# Side-chain swaps in an antibody Fv against an AlpA family regulator

The target was an AlpA family transcriptional regulator from Enterobacterales.

Target sequence: MPKTRSDLTEDSLIDLKYITNDSGFTAKYFYSLIKRGEFPIPIKLGRSSRWLLKDYSEWKARHIGRRDSRQRLK

Starting Fv, numbered sequentially along each chain: VH: QVQLVQSGAEVKKPGASVKVSCKASGYTFTVYIINWVRQAPGQGLEWMGEIFIKADVWYYDEKFQGRVTMTRDTSISTAYMELSRLRSDDTAVYYCARDVVEEDSPDNYWGQGTTVTVSS VL: DIQMTQSPSFLSASVGDRVTITCRASQSVKSFLAWYQQKPEKAPKRLIYKAKNLNSGVPSRFSGSGSGTEFTLTISSLQPEDFATYYCQQNQDLPSTFGQGTKLEIK

Predicted complex (target, then binder):
Amino acid sequence: MPKTRSDLTEDSLIDLKYITNDSGFTAKYFYSLIKRGEFPIPIKLGRSSRWLLKDYSEWKARHIGRRDSRQRLK
Amino acid sequence: QVQLVQSGAEVKKPGASVKVSCKASGYTFTVYIINWVRQAPGQGLEWMGEIFIKADVWYYDEKFQGRVTMTRDTSISTAYMELSRLRSDDTAVYYCARDVVEEDSPDNYWGQGTTVTVSS
Amino acid sequence: DIQMTQSPSFLSASVGDRVTITCRASQSVKSFLAWYQQKPEKAPKRLIYKAKNLNSGVPSRFSGSGSGTEFTLTISSLQPEDFATYYCQQNQDLPSTFGQGTKLEIK
Repeated sequence: MPKTRSDLTEDSLIDLKYITNDSGFTAKYFYSLIKRGEFPIPIKLGRSSRWLLKDYSEWKARHIGRRDSRQRLK
Repeated sequence: QVQLVQSGAEVKKPGASVKVSCKASGYTFTVYIINWVRQAPGQGLEWMGEIFIKADVWYYDEKFQGRVTMTRDTSISTAYMELSRLRSDDTAVYYCARDVVEEDSPDNYWGQGTTVTVSS
Repeated sequence: DIQMTQSPSFLSASVGDRVTITCRASQSVKSFLAWYQQKPEKAPKRLIYKAKNLNSGVPSRFSGSGSGTEFTLTISSLQPEDFATYYCQQNQDLPSTFGQGTKLEIK
């Protein structure tokens, strides 16, 4: 598990395990988004697959916002 | 006729590294996940990690962090697992297995296994 | 990490018996649970995916049930070829984890 939320900053690097824990979706769900180009590109530090917390957070906000917009237009 | 064909048996000394290959055929290699699973003699299955081939996105069990690397060469449809700083308790059969990103696929394919023996 | 615990570890039964193997997760894995069969010196073969769906080519005497933290694999009428070790695997969380296995012996 990552540190508490108060220890993380927007420049913190997170891995796929953090993303699956925070979101409640499976690794396969995120692989399918990556396959379709619908998830942020990971930062490669050597061979490391990491994301900036801010990029994940922005993706999460857009995902919720897109749903809200779709619901209102109905 | 999906096939996963693994490289041959290896005998290694403690401290060495091993790189096991897994050559895929009969399907579009890049849009699948390759899992690596090992089994020590007389023991159960142990998940080591996985790689989503297209994006080169991976996750390793923390037990192997710093010692395992999972890679691929899409030009020859081959996945690799390299384990470094080998110990005698790394003696096992190592399997690659294909998995889908879709969670409802009724098909599952495994390589034949690669025996790695680590002895002094 | 989610621990998967199978029971029983060993099971002895006769041809024609109904056999049930249980798998318990330390946390909910929802329906992301698979069952595997492994015969000596062979790669595992997946029987059940997503808790209750049969893999292609798996005999209908095999079935899976459960969700959340408790799952069962049932063989409705045991056949001689069902002698094997059976494993459950969760794929809800990283790392994915297997149960310790259930060795099924035919009397």

All structures and binding effects described here were computed, and only experiments could confirm them.

## 1. Heavy Ile33 and Glu103

The first mutant changed heavy isoleucine 33 to asparagine and heavy glutamate 103 to aspartate. Ile33 had rested against target Lys28 and Tyr31, while Glu103 had touched Lys28 and hydrogen-bonded to Thr26. Predicted affinity fell sharply, and no reliable complex emerged. Lost hydrophobic contact or the shorter acid's reach could have been responsible.

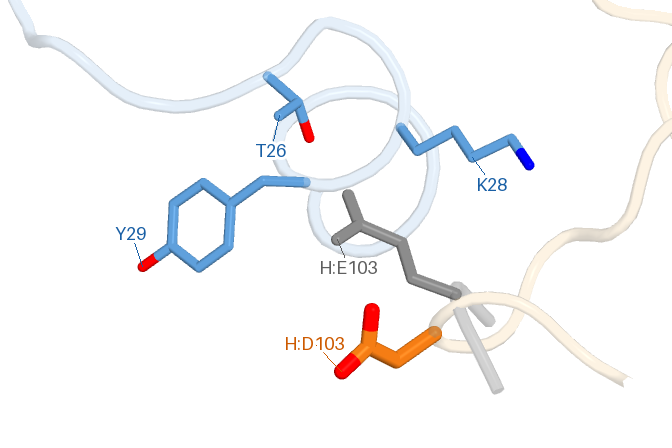
Heavy glutamate 103 (gray) to aspartate (orange), overlaid on the earlier pose, with target Thr26, Lys28 and Tyr29 in blue. In every panel, a dashed line is a polar contact in that particular model; the description keeps to bonds found in a majority of the models.

## 2. Light Leu94

Swapping light leucine 94 to aspartate altered a residue that lay against target Leu16, Lys17 and Ala27, its backbone hydrogen-bonded to Lys17. The modelled interface deteriorated severely, leaving the binding mode uncertain. This largely nonpolar patch probably could not compensate for stripping water from a carboxylate.

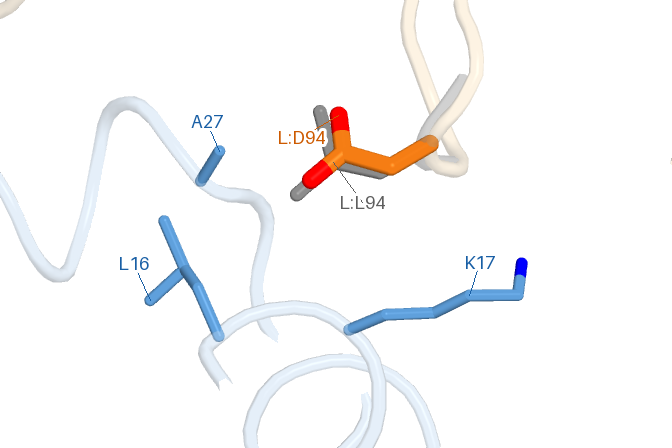
Light leucine 94 to aspartate, overlaid beside target Leu16, Lys17 and Ala27.

## 3. Heavy Trp58

This mutant converted heavy tryptophan 58 to threonine. The tryptophan had covered target Arg47 and Ser48 and hydrogen-bonded to the Arg47 backbone. Predicted affinity fell steeply, and the Fv could not be placed with confidence. In this background, the target loop apparently needed the broad indole surface.

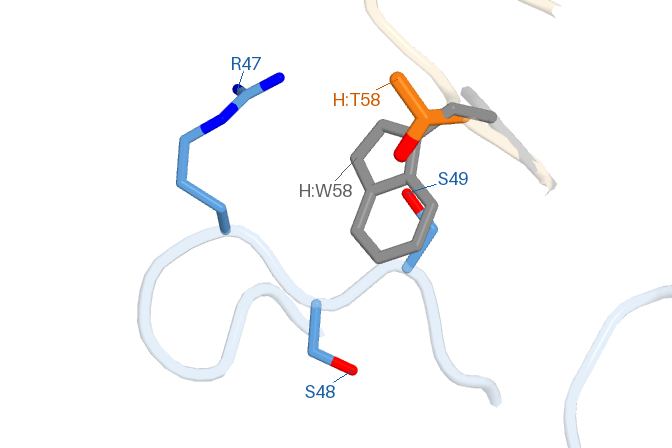
Heavy tryptophan 58 to threonine, overlaid beside target Arg47, Ser48 and Ser49.

## 4. Heavy Glu50

Changing heavy glutamate 50 to lysine reversed the charge of a residue that touched and hydrogen-bonded to target Tyr31. A large fall in predicted affinity followed, with no dependable structure. Lysine cannot accept a hydrogen bond from the tyrosine hydroxyl, and it may also have repelled target Lys28.

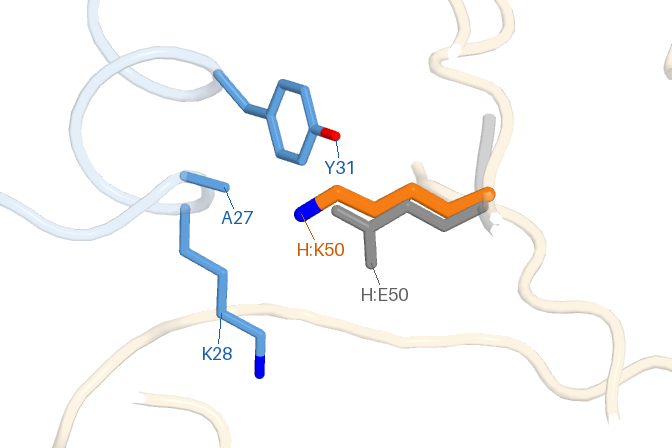
Heavy glutamate 50 to lysine, overlaid beside target Ala27, Lys28 and Tyr31.

## 5. Heavy Glu50 and Val101

Two heavy-chain swaps were combined, glutamate 50 to isoleucine and valine 101 to serine. Both original residues had contacted target Tyr31, and Val101 had also met Ser32. The modelled interface deteriorated greatly, and its geometry was unresolved. Tyr31 presumably lost both a hydrogen-bond partner and nonpolar cover, although the effects could not be separated.

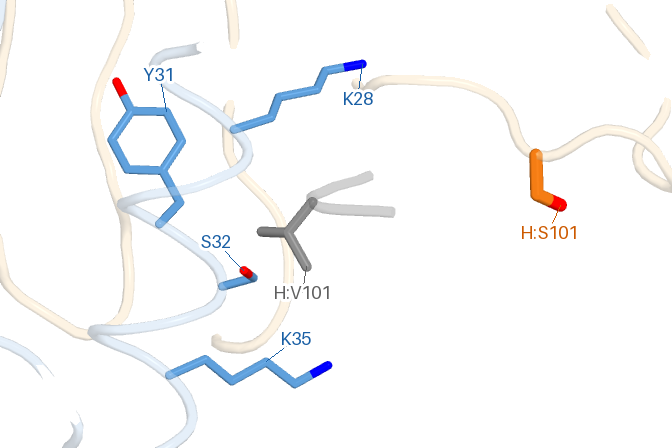
Heavy valine 101 to serine, overlaid beside target Lys28, Tyr31, Ser32 and Lys35.

## 6. Heavy Phe52

The swap of heavy phenylalanine 52 to leucine replaced a ring lying across Tyr31, Ile34 and Lys35 on a target helix. Predicted affinity fell, and the new contacts could not be assigned. Leucine remained hydrophobic but probably covered less of the helix.

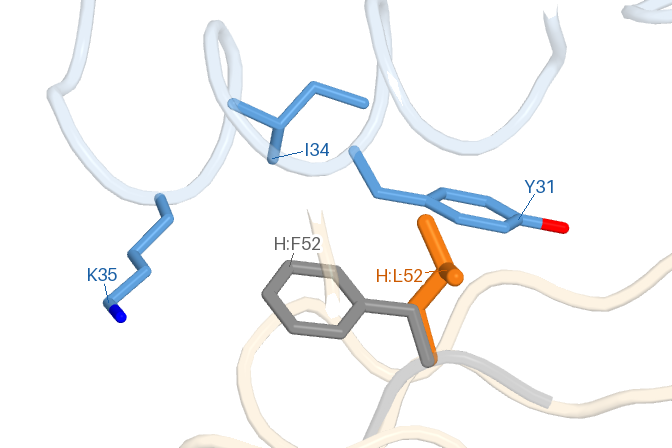
Heavy phenylalanine 52 to leucine, overlaid beside target Tyr31, Ile34 and Lys35.

## 7. Heavy Phe52

The same helix contact was altered by changing heavy phenylalanine 52 to arginine. Predicted affinity fell far below that of the best design so far, without a credible binding mode. The penalty exceeded that for leucine, plausibly because arginine both gave up hydrophobic character and brought positive charge toward target Lys35.

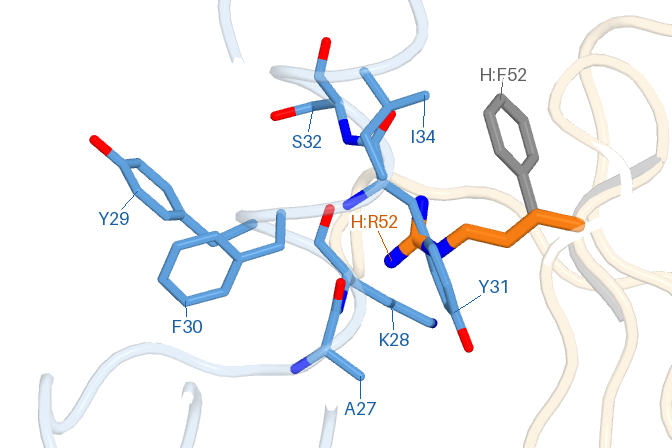
Heavy phenylalanine 52 to arginine, overlaid beside target residues including Lys28, Tyr31 and Ile34.

## 8. Light Gln92

Swapping light glutamine 92 to asparagine shortened a residue that only grazed target Gly24 and Thr26. The modelled interface deteriorated sharply, and no trustworthy arrangement was found. Such faint contacts did not explain so large an effect, though the amide's reach may have mattered.

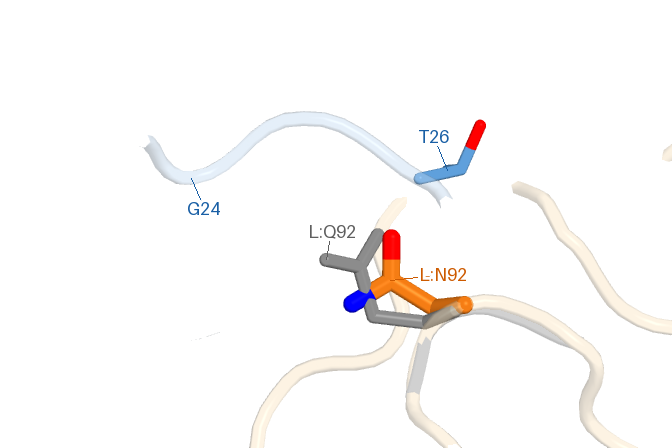
Light glutamine 92 to asparagine, overlaid beside target Gly24 and Thr26.

## 9. Heavy Trp58

This mutant changed heavy tryptophan 58 to glutamine, again replacing the ring against target Arg47 and Ser48. Predicted affinity fell heavily, leaving the complex ill defined. Glutamine can donate a hydrogen bond, as tryptophan does, so that ability alone seemed insufficient in the starting background.

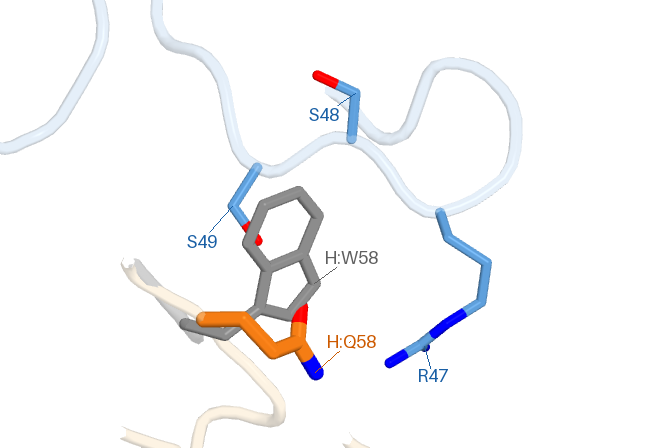
Heavy tryptophan 58 to glutamine, overlaid beside target Arg47, Ser48 and Ser49.

## 10. Heavy Val31

In CDR-H1, heavy valine 31 was changed to aspartate. The valine had leaned on target Lys35. Predicted affinity rose, making this the best design so far.

Asp31 only brushed Lys35. Elsewhere, the heavy Ala55 backbone gained a hydrogen bond to target Lys44, and light Asp1 formed a salt bridge with target Lys17. Heavy Phe52 lost contact with target Ile34, and heavy Lys54 lost its bond to the Lys35 backbone. An acid may have suited this basic surface even without pairing directly.

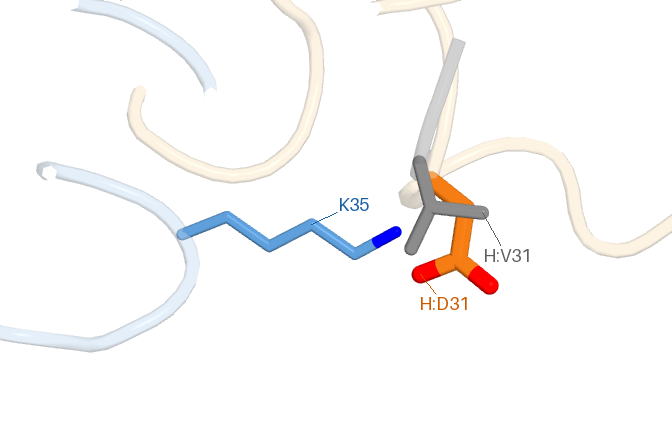
Heavy valine 31 to aspartate, with target Lys35.

## 11. Heavy Tyr59 and light Leu94

With Asp31 retained, heavy tyrosine 59 was swapped to arginine and light leucine 94 to tyrosine. Both had touched target Lys17, and the leucine also Leu16 and Ala27. The modelled interface deteriorated badly, yielding no reliable contacts. Repulsion from Lys17 or crowding by the new ring was plausible, but neither swap was tested alone.

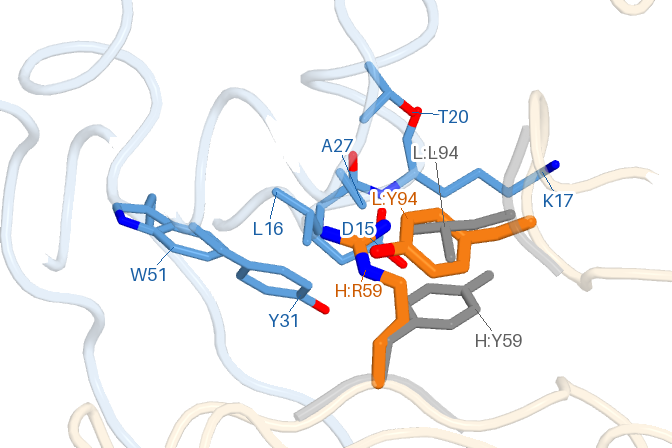
Heavy tyrosine 59 to arginine and light leucine 94 to tyrosine, overlaid beside target residues including Leu16, Lys17 and Ala27.

## 12. Light Phe32

Changing light phenylalanine 32 to proline replaced a ring resting on target Thr26. Predicted affinity was essentially unchanged, and the swap was not kept. Proline made no consistent contact. Light Lys30 lost its bond to the target Gly24 backbone and light Asp93 its salt bridge with Lys17, while heavy Val101 gained contact with target Ser32. The aromatic ring appeared dispensable.

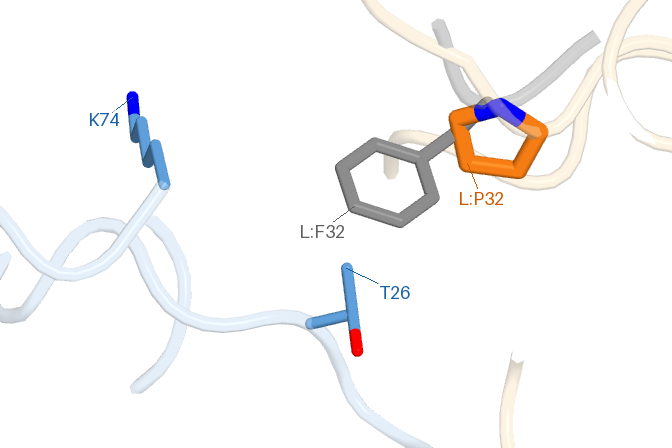
Light phenylalanine 32 to proline, with target Thr26 and Lys74.

## 13. Heavy Glu103

In CDR-H3, the swap of heavy glutamate 103 to tryptophan replaced a hydrogen-bond partner of target Thr26. Predicted affinity fell markedly, and the Fv's placement became uncertain. The indole may have been too bulky, or the negative charge may have been useful near target Lys28.

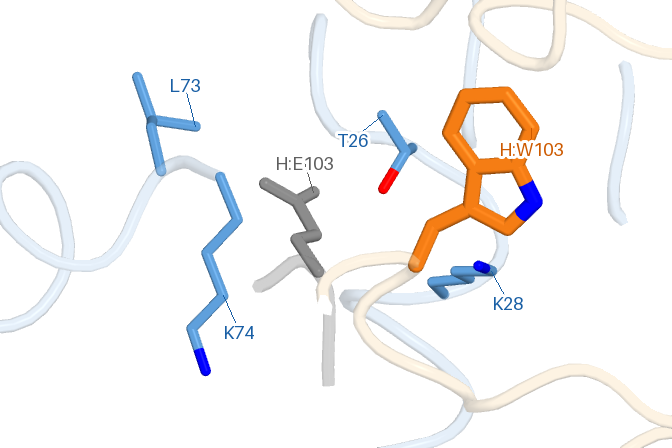
Heavy glutamate 103 to tryptophan, overlaid beside target Thr26, Lys28, Leu73 and Lys74.

## 14. Heavy Val101

This mutant changed heavy valine 101 to phenylalanine at a contact with target Tyr31. The modelled interface deteriorated. The ring reached Ser32 and Lys35 as well as Tyr31, so lost contact was not the explanation. Accommodating the larger side chain may have strained the loop.

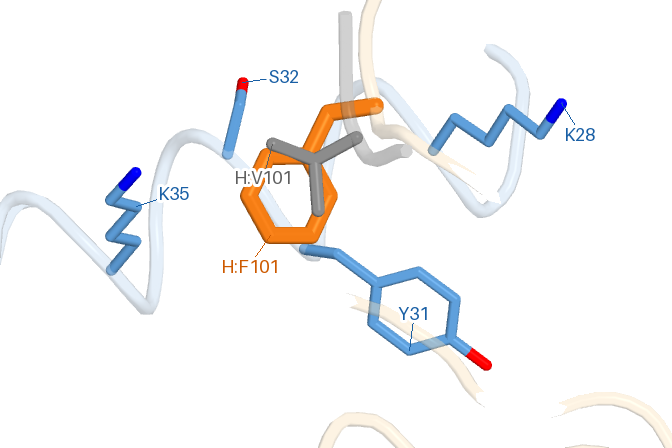
Heavy valine 101 to phenylalanine, with target Lys28, Tyr31, Ser32 and Lys35.

## 15. Light Asn91

Swapping light asparagine 91 to glutamate altered a CDR-L3 residue that scarcely reached target Thr26. Predicted affinity rose, and the mutant became the best design so far. Glu91 formed a salt bridge with target Lys28, and heavy Val101 regained contact with target Ser32. The new charge pair was the likeliest source of the gain.

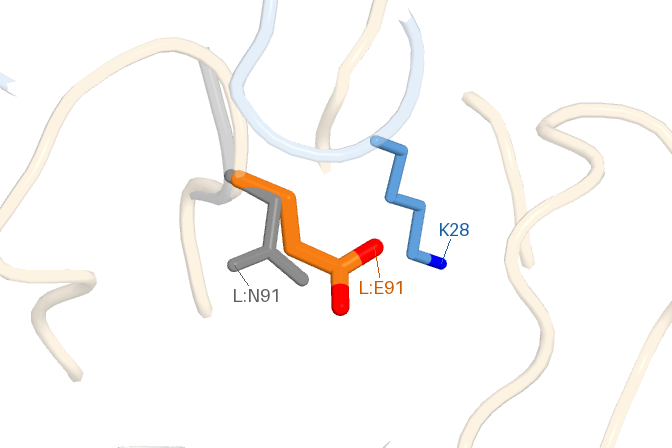
Light asparagine 91 to glutamate, with target Lys28.

## 16. Heavy Trp58 and light Phe32

Heavy tryptophan 58 to threonine was now combined with light phenylalanine 32 to asparagine. At this stage Trp58 lay against target Lys44 and Ser48 and bonded through its backbone to Ser49, while Phe32 rested on target Thr26. The modelled interface improved, and both swaps were carried forward.

Thr58 hydrogen-bonded to target Lys44, Ser49 and the Arg47 backbone, whereas Asn32 merely skimmed Thr26. Heavy framework residues Tyr60 and Thr69 engaged Arg47, and heavy Lys54 settled against target Lys35. Target Lys44 lost a hydrogen bond with heavy Ala55 and a salt bridge with heavy Asp56.

The small hydroxyl side chain may have let the target loop approach the framework. Because threonine alone had been strongly unfavorable in mutant 3, its effect seemed to depend on Asn32, the earlier retained swaps, or both.

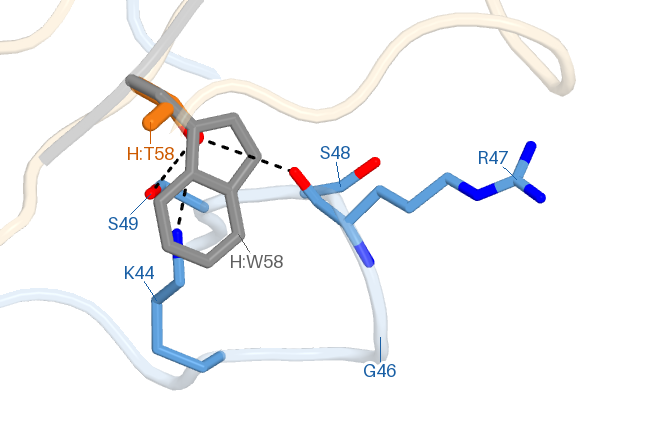
Heavy tryptophan 58 to threonine, with target Lys44, Gly46, Arg47, Ser48 and Ser49.

## 17. Heavy Val100

The swap of heavy valine 100 to serine involved a residue in marginal contact with target Lys28. Predicted affinity rose, giving a new best design so far. Serine's contact was equally marginal and did not account for the gain. A small polar residue may simply have suited the loop better.

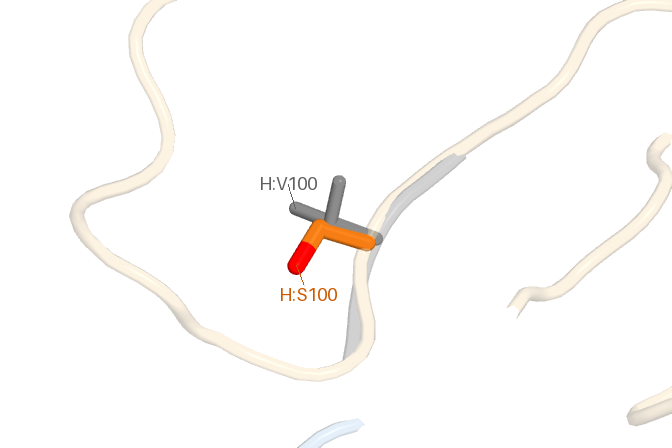
Heavy valine 100 to serine, with no target residue near enough to be drawn.

## 18. Heavy Lys54 and light Leu94

This mutant changed heavy lysine 54 to arginine and light leucine 94 to lysine. Lys54 had lain against target Lys35, and Leu94 against target Leu16, Lys17 and Ala27. Predicted affinity fell sharply.

Arg54 preserved the Lys35 contact. Lys94 kept Ala27 and the backbone bond to Lys17 but no longer packed against Leu16 or Lys17, and light Gln92 lost a bond to the target Gly24 backbone. This suggested that charge at position 94 was the main liability, although the swap was not isolated.

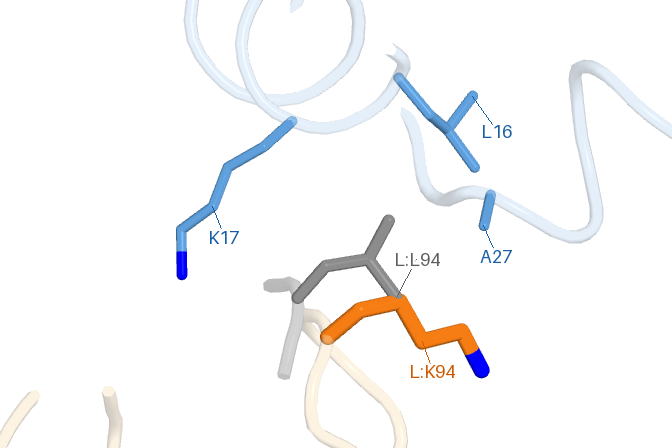
Light leucine 94 to lysine, with target Leu16, Lys17 and Ala27.

## The resulting design and the target's preferences

Mutant 17 was the best overall, with predicted affinity far above the start and a confidently modelled interface. It carried heavy Asp31, Thr58 and Ser100, together with light Asn32 and Glu91.

Final Fv: VH: QVQLVQSGAEVKKPGASVKVSCKASGYTFTDYIINWVRQAPGQGLEWMGEIFIKADVTYYDEKFQGRVTMTRDTSISTAYMELSRLRSDDTAVYYCARDSVEEDSPDNYWGQGTTVTVSS VL: DIQMTQSPSFLSASVGDRVTITCRASQSVKSNLAWYQQKPEKAPKRLIYKAKNLNSGVPSRFSGSGSGTEFTLTISSLQPEDFATYYCQQEQDLPSTFGQGTKLEIK

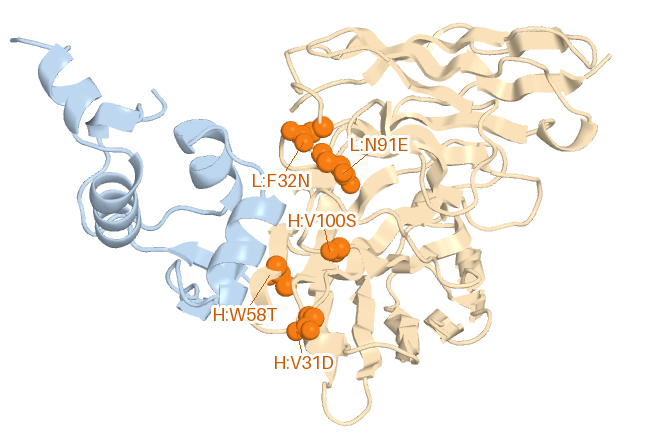
The final complex, with the target pale blue, the Fv pale orange and side chains differing from the start as orange spheres.

The predictions favored hydrophobic cover around target Tyr31, supplied by heavy Ile33, an aromatic Phe52, Val57 and a compact Val101, with heavy Glu50 as a hydrogen-bond partner. At light position 94, they favored leucine against target Leu16, Lys17 and Ala27.

Acids suited the target's lysines in the final model: heavy Asp99 and light Glu91 paired with Lys28, light Asp1 and Asp93 with Lys17, and heavy Asp56 once more with Lys44. The target segment from Lys44 to Ser49 preferred tryptophan at heavy position 58 in the starting background and accepted a hydrogen-bonding threonine only alongside other swaps.

The predictions argued against positive charge at heavy positions 50 and 52, large aromatics at heavy 101 and 103, shortening light Gln92, and charge at light 94. Light position 32 was more permissive and did not need its aromatic ring.